Fitting a nanobody to the polar strands of a cupin protein

A protein surface rich in charged and polar groups is a difficult place to bind, because water already satisfies those groups and a binder must replace the hydrogen bonds it displaces. The site on the cupin type-2 domain-containing protein from Thermotogota posed this problem. Its strands and loops presented several carboxylates, an arginine and exposed backbone, interspersed with a few nonpolar side chains.

Target sequence: MKKVNMKELPVIFQKEGIKAKRIYDREAAQANIITIEPGYTLPLHTVPVDIFMFVLEGKGRFTIGDECFELTKHELIEGPKDVPHGIENTGNDPLKVLVVKTPRG

Starting nanobody: EVQLLESGGGLVQPGGSLRLSCAASGRTDSIFPMGWFRQAPGKGREFVATILWKSGYTYYGDSVKGRFTISRDNSKNTAYLQMNSLRAEDTAVYYCAARRSGSGSMTKERGYDYWGQGTQVTVSS

Predicted structure:
Amino acid sequence: MKKVNMKELPVIFQKEGIKAKRIYDREAAQANIITIEPGYTLPLHTVPVDIFMFVLEGKGRFTIGDECFELTKHELIEGPKDVPHGIENTGNDPLKVLVVKTPRG
Amino acid sequence: EVQLLESGGGLVQPGGSLRLSCAASGRTDSIFPMGWFRQAPGKGREFVATILWKSGYTYYGDSVKGRFTISRDNSKNTAYLQMNSLRAEDTAVYYCAARRSGSGSMTKERGYDYWGQGTQVTVSS
């Protein structure tokens, strides 16, 4: 097994102030680091597996279904499968979020 | 310090239509959900519809889905509720409601901090 440094990993998705790096990808789980620039929003969408999201840096508004939550560094929120979720950067610095799907889906 | 001003209520026959407007003023820079609740005589406030300001995503109460449409005009800080196929059970005072950014429900009364004074909608033969 190899150590992974996310700084050396390629961006796998980039659009409108949002970029993602995949840091772990196995059948049992997939982990991505999502970086959202100030004022940008990852739109509401669904995934067919449960996820959790953990804030590494910055702050944001997390919409889960019909509820929203303000989260900052080191806070975690769950995203149940098939429930819409979205993330808005509400701060003045980049928002970095660890997003984990279990299973990878 | 957000003020909400509703307009558009009135008396209408069953099957008719009305359009409600809600204009926001004051500290509107971070309004997030904005929408309507209604209160019939002897009842609590019932969720009707809400729109998320930035994305345009909408939520509807089950009793109005398919008949009511919420929309917004970003340049005027105004939300609209188009009410079609009105029924007697739609008779209520309609309250515009909003919250600035923060945590909360988009479909529960407790998720809203700012309220208008209400506008009466009466559906009667």

All structures and changes in binding described here were computational predictions, not experimental observations. Residues are numbered sequentially along each chain, without an antibody numbering scheme.

In the starting design, the binder's CDR3 loop ran alongside target residues Asp66 to Glu70, CDR2 reached the target's Leu44, Gly65, Asp66 and Glu88, and CDR1 touched its Arg61 and Cys68. Each trial changed the binder and was compared with the running best, initially this design.

The first trial, Lys54→Arg in CDR2, left predicted affinity essentially unchanged. Lysine had formed a salt bridge with the target's Glu88. Arginine kept it, lay against that glutamate and added a hydrogen bond to the backbone of target Gly39. Either positive side chain appeared to suit the position, and the starting design was retained.

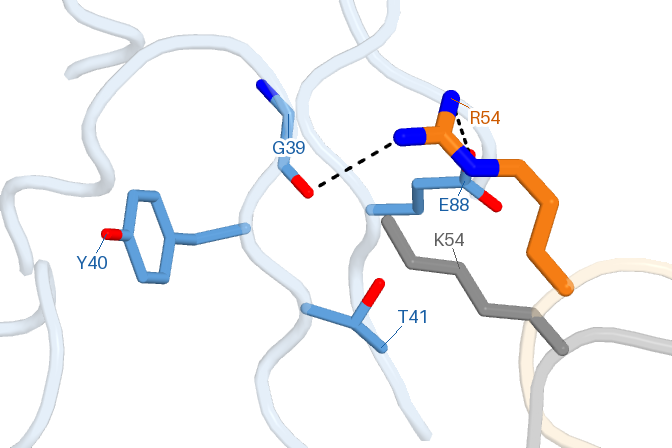
Lys54→Arg near target Gly39 and Glu88, with the old side chain gray, the new one orange and target residues blue. In every panel, a dashed line is a polar contact in that particular model; the text counts only contacts that most of the models share.

Trial 2 combined Phe32→Leu in CDR1 with Tyr57→Gly in CDR2, and predicted affinity decreased sharply. Phe32 had rested against the target's Arg61 and Cys68, and Tyr57 against its Leu44. The variant could not be placed reliably on the target. Removing both aromatic rings may have cost too much buried surface, but their separate contributions were unknown.

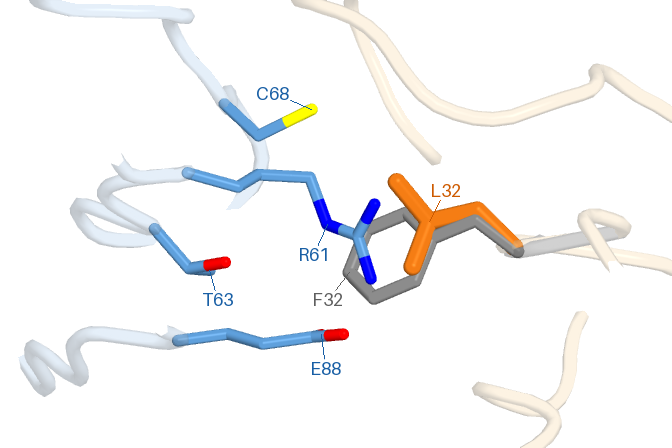
Phe32→Leu near target Arg61 and Cys68, with the variant laid onto the earlier pose.

In trial 3, Phe32→Trp, Tyr59→Val and Ser103→Gly gave a design predicted to bind far worse, with no dependable binding geometry. Tyr59 in CDR2 had covered the target's Gly65 and Asp66 and hydrogen-bonded to the Gly65 backbone, while Ser103 in CDR3 had bonded to the backbone of target Glu70. Neither valine nor glycine has a hydroxyl to offer, and the bulkier tryptophan could also have interfered.

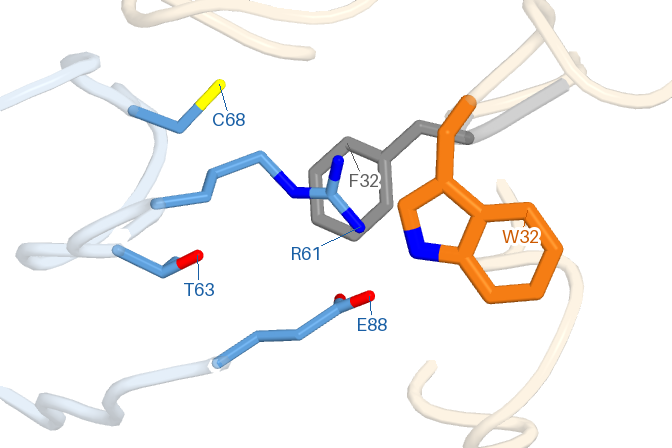
Phe32→Trp near target Arg61 and Cys68, superimposed on the earlier pose.

The changes in trial 4, Phe32→Gly, Tyr59→Leu and Gly104→Arg, were expected to reduce affinity greatly. The resulting complex was too uncertain to interpret. Besides removing two rings from the interface, the changes put a long side chain where Gly104 had made a backbone-to-backbone hydrogen bond with the target's Cys68. Such a close approach may leave little room.

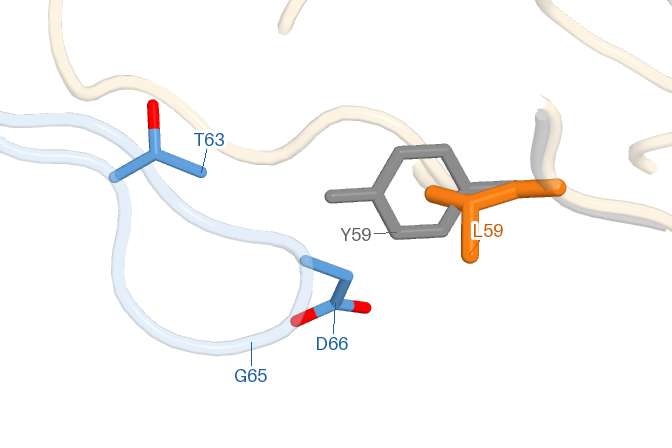
Tyr59→Leu beside target Gly65 and Asp66, shown in the earlier design's pose.

Trial 5 introduced Met106→Tyr in CDR3, and predicted affinity increased. Methionine had lain across the target's Asp66, Glu67 and Cys68, with its backbone bonded to that of Asp66. Tyrosine preserved these interactions and also reached target Thr63, touching it and forming a hydrogen bond. A broad ring with a polar tip seemed well matched to this partly polar patch, although the binder's Phe32 lost contact with Cys68. This variant became the running best.

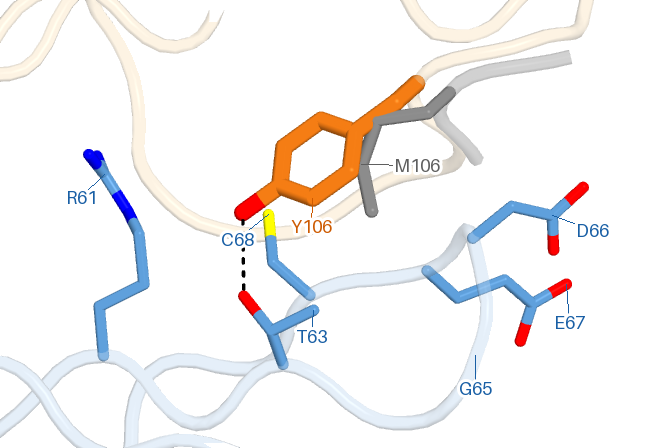
Met106→Tyr among target Thr63, Asp66, Glu67 and Cys68.

Trial 6 paired Ile31→Trp in CDR1 with Gly104→His and was predicted to bind much worse. Ile31 had made no persistent target contact, whereas Gly104 had paired with the backbone of target Cys68. As in trial 4, a design with a side chain at position 104 lacked a credible binding mode, which was consistent with crowding but did not exclude an effect of the tryptophan.

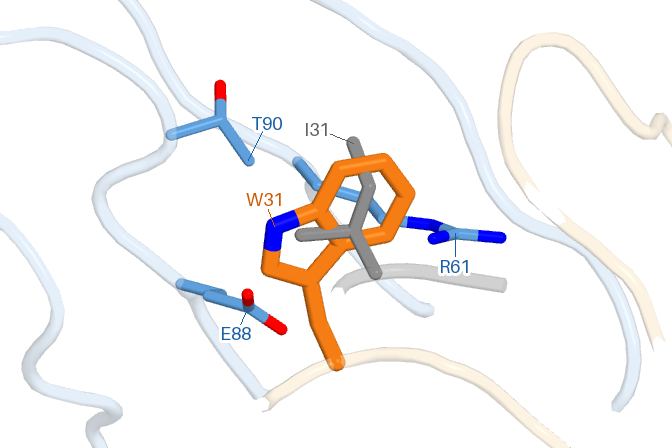
Ile31→Trp with target Arg61, Glu88 and Thr90.

With Ser103→Thr, Tyr106→Leu and Thr107→Ile, all in CDR3, trial 7 showed a large decrease in predicted affinity. Thr103 kept the bond to the target's Glu70 backbone and gained contact with its Phe69. Leu106 stayed against target Asp66, backbone bond intact, but no longer reached Thr63, Glu67 or Cys68. Ile107 touched Asp66 without threonine's hydrogen bond. Elsewhere, the binder's Phe32 regained Cys68 and its Ser105 backbone bonded to Glu67, but these gains apparently could not offset the losses.

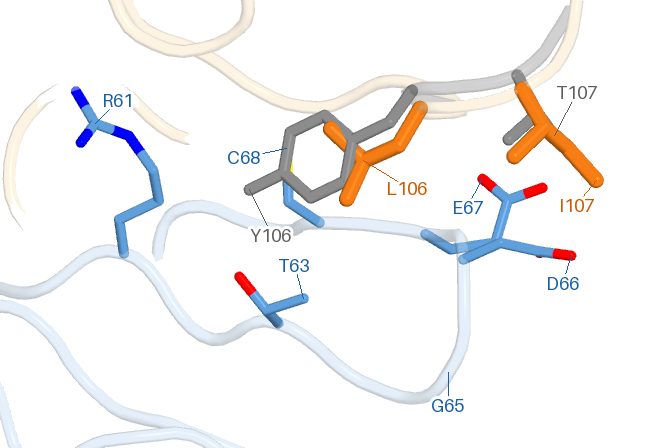
Tyr106→Leu and Thr107→Ile near target Thr63, Asp66 and Cys68.

Trial 8 brought together Ser55→Asp in CDR2 with Ser101→Pro and Ser103→Asp in CDR3, a set expected to enhance affinity. Ser55 had lacked a stable partner, but Asp55 hydrogen-bonded to the backbone of target Leu44, and the binder's Leu52 settled against the same leucine. Asp103 retained the bond to the target's Glu70 backbone and added contact with Phe69. Carboxylates are good acceptors for exposed backbone NH groups, which may explain their fit. Pro101, like the serine by this stage, only grazed the target near Arg61, though it may have stiffened the loop. No single change could be credited, and all three entered the running best.

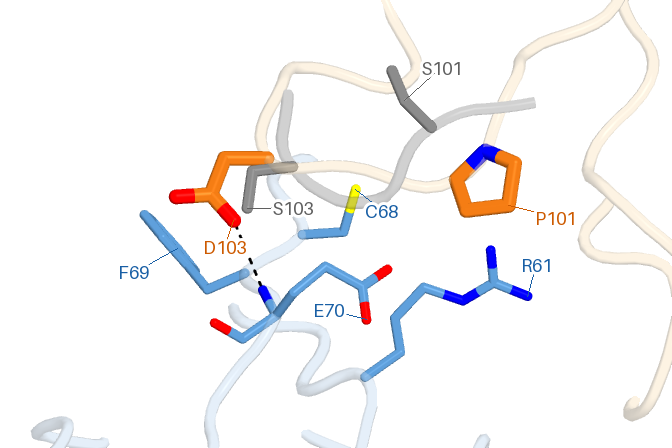
Ser103→Asp and Ser101→Pro beside target Arg61, Phe69 and Glu70.

Predicted affinity fell steeply in trial 9, which made the changes Asp55→Gly and Ser105→Trp. Glycine removed the side chain that had bonded to the target's Leu44 backbone, and tryptophan placed a bulky, largely nonpolar ring where serine had just brushed the acidic target residues Asp66 and Glu67. Either could have been responsible, and no reliable complex emerged to distinguish them.

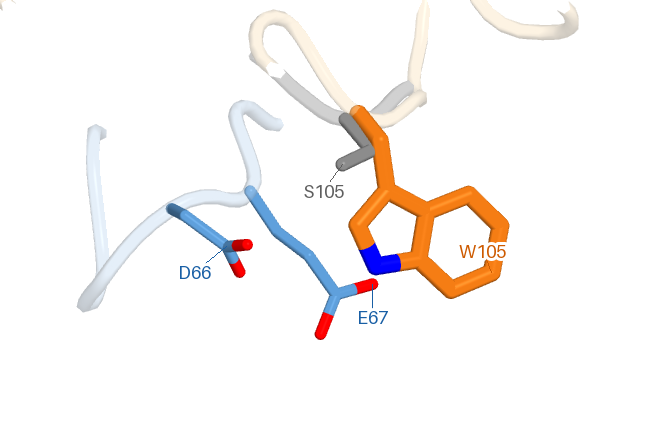
Ser105→Trp next to target Asp66 and Glu67.

Trial 10, comprising Tyr57→Lys, Ser105→Asp and Tyr106→His, was also predicted to bind far worse, and its position on the target was unresolved. Tyr57 had been resting on the target's nonpolar Leu44 and Pro84, poor partners for a charge. Asp105 would have brought a negative charge near target Asp66 and Glu67, and histidine may have been too short to reach Thr63 as Tyr106 had.

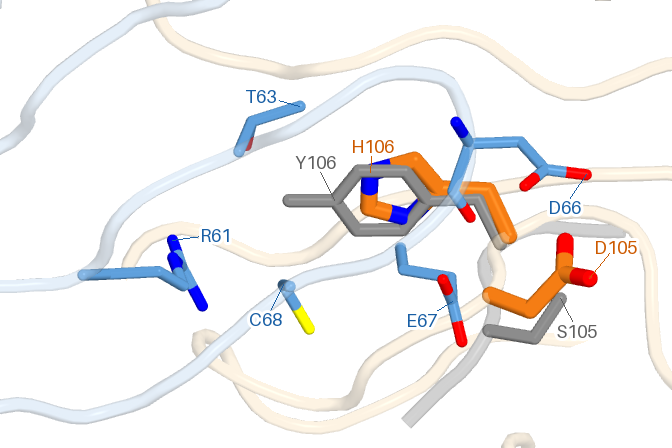
Tyr106→His and Ser105→Asp near target Thr63, Asp66 and Glu67, overlaid on the earlier pose.

In trial 11, Pro33→Leu in CDR1 and Asp55→Gly were expected to reduce affinity severely. Pro33 had no lasting target contact, but its ring may have helped shape the loop. Losing Asp55 and its bond to the target's Leu44 backbone again coincided with an undefined complex, although once more a second change clouded the interpretation.

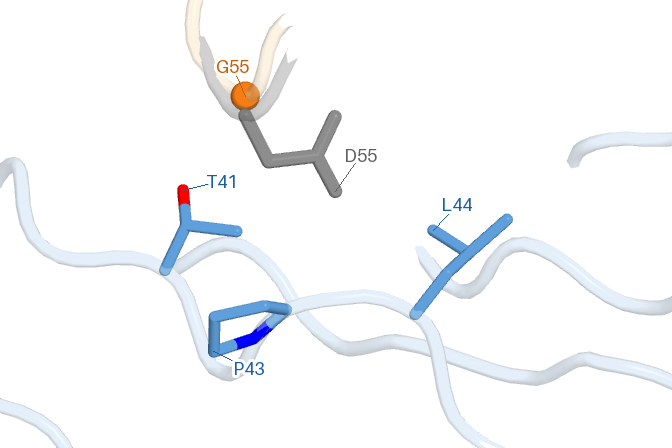
Asp55→Gly near target Pro43 and Leu44, with the variant placed in the earlier pose.

Trial 12 tested Thr107→Ile alone, and predicted affinity held about steady. Isoleucine, branched like threonine, kept the contact with target Asp66 while giving up the hydrogen bond. That bond therefore seemed dispensable, suggesting that the loss in trial 7 arose mainly from the other changes. The running best kept threonine.

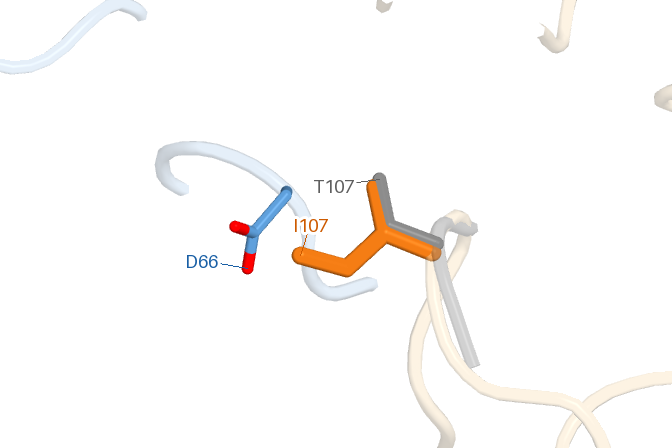
Thr107→Ile against target Asp66.

Tyr106→Gly and Thr107→Lys, in trial 13, produced a major decrease in predicted affinity. No trustworthy arrangement of the two proteins was found. Lysine might in principle have paired with the target's Asp66, threonine's former partner, but glycine removed the entire ring that had spanned target Thr63, Asp66 and Cys68. That loss was a plausible cause, though it was not isolated.

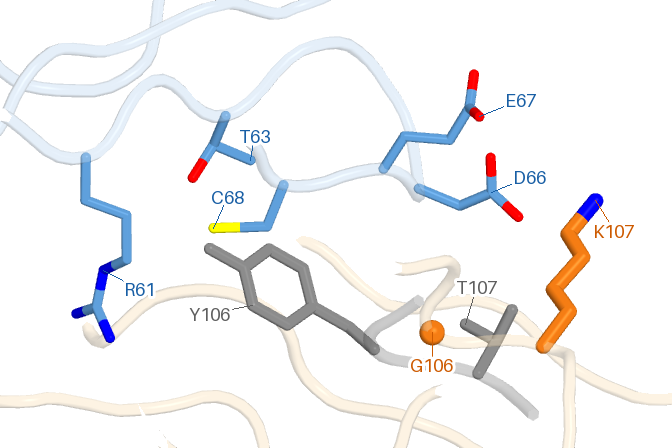
Tyr106→Gly and Thr107→Lys near target Thr63, Asp66 and Cys68.

The single change in trial 14, Tyr59→Arg, gave a nanobody predicted to bind far worse. Arginine lost the hydrogen bond to the target's Gly65 backbone and only skimmed Gly65 and Asp66, despite its complementary charge. The effects spread: the binder's Leu52 left Leu44, Tyr57 left Pro84, and Tyr106 exchanged its bond to Thr63 for one to the Gly65 backbone. Binder Trp53 gained contact with target Thr41. The tyrosine thus appeared to help seat both CDR2 and CDR3.

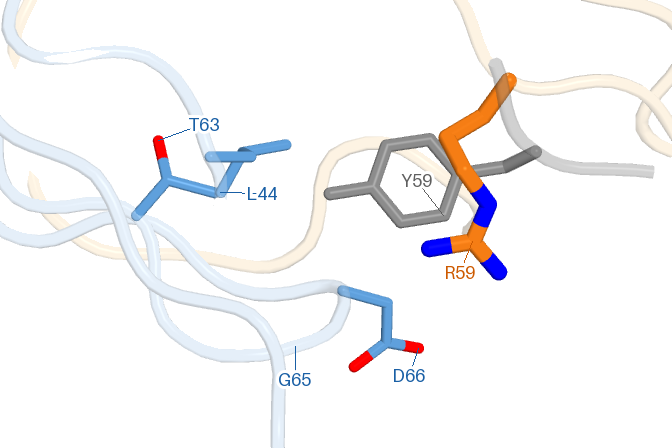
Tyr59→Arg near target Leu44, Thr63, Gly65 and Asp66.

Trial 15 combined Lys54→Arg with Ser105→Arg, and predicted affinity increased. Arg54 kept the salt bridge to target Glu88 and the bond to the Gly39 backbone, which lysine also made by now, and fitted more closely against both. Where Ser105 had scarcely met the target's Asp66 and Glu67, Arg105 lay along them and formed salt bridges with both. Since Lys54→Arg had been neutral in trial 1, this charge pairing was a likely explanation, but the background had changed and Arg105 was not tested alone. Both changes joined the running best.

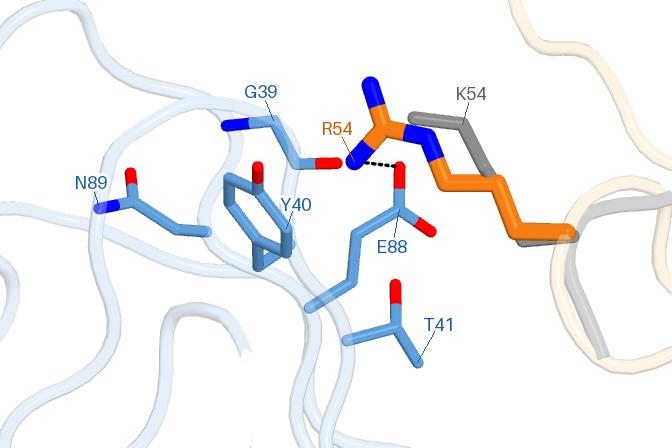
Lys54→Arg near target Gly39, Tyr40 and Glu88.

Trial 16 made only the change Tyr106→Asn, which was expected to reduce affinity drastically and left no convincing bound structure. Asparagine can form hydrogen bonds, but it lacks the reach and surface with which tyrosine had covered target Thr63, Asp66 and Cys68. Together with the results for methionine, leucine, histidine and glycine, this suggested that the position needed a long side chain with substantial nonpolar surface.

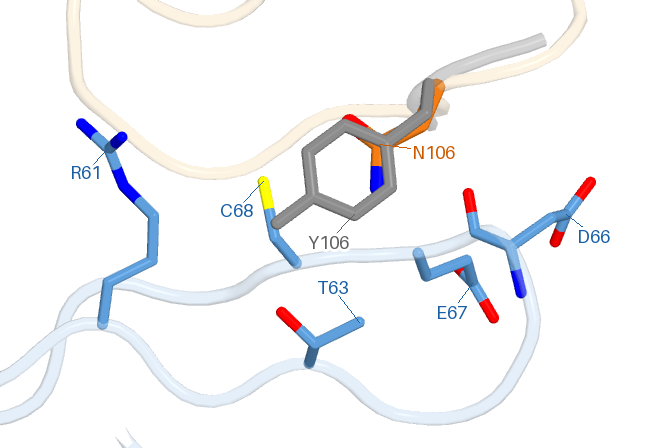
Tyr106→Asn among target Thr63, Asp66 and Cys68.

In trial 17, Pro33→Ala, Thr107→Ile and Glu109→Pro decreased predicted affinity. Pro33 had come to rest against the target's Arg61, a contact that alanine lost and the binder's Phe32 picked up. Ile107 again touched target Asp66 without a hydrogen bond, and Arg105 lost its close fit against that aspartate. Position 109 in CDR3 had no steady target contact before or after, so any effect of the proline was presumably indirect.

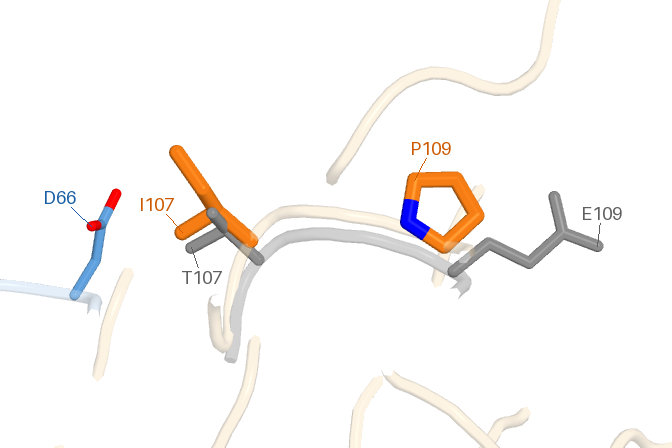
Thr107→Ile and Glu109→Pro, shown with target Asp66.

The best design overall came from trial 15 and carried Lys54→Arg, Ser55→Asp, Ser101→Pro, Ser103→Asp, Ser105→Arg and Met106→Tyr. It was predicted to bind far better than the starting design, through a confidently modelled interface.

Final nanobody: EVQLLESGGGLVQPGGSLRLSCAASGRTDSIFPMGWFRQAPGKGREFVATILWRDGYTYYGDSVKGRFTISRDNSKNTAYLQMNSLRAEDTAVYYCAARRPGDGRYTKERGYDYWGQGTQVTVSS

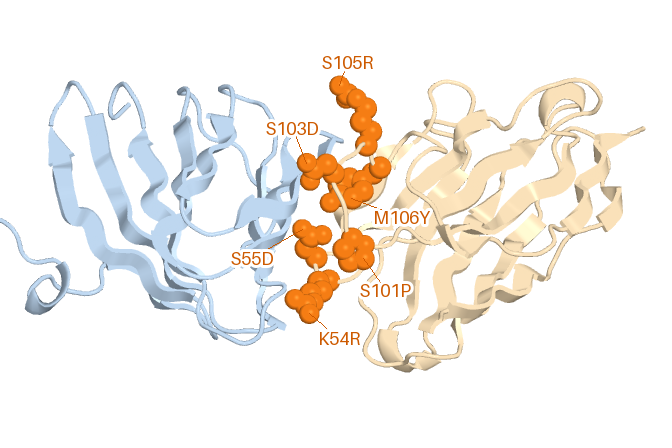
The final complex, with the target pale blue, the binder pale orange and side chains that differ from the start as orange spheres.

The predictions favored a CDR3 that followed the target from Asp66 to Glu70, hydrogen-bonding through the backbone at binder positions 102, 104 and 106. The clearest side-chain preferences were for tyrosine at 106, reaching target Thr63 and Cys68, and at 59, covering target Gly65 and Asp66. The preferred design also placed positive side chains at 54 and 105, opposite the target's Glu88 and its Asp66–Glu67 pair, and aspartates at 55 and 103, facing the backbone of target Leu44 and Glu70. Leu52 and Tyr57 supplied nonpolar cover around target Leu44 and Pro84, while Pro33 and Arg99 met target Arg61 and Cys68, respectively. Position 107 accepted threonine or isoleucine.

The predictions argued most directly against a short polar residue at 106 or an arginine at 59. On weaker evidence, drawn from combined changes, they also disfavored a side chain at 104, glycine at 55, tryptophan or aspartate at 105, and replacing Phe32, Pro33 or Tyr57.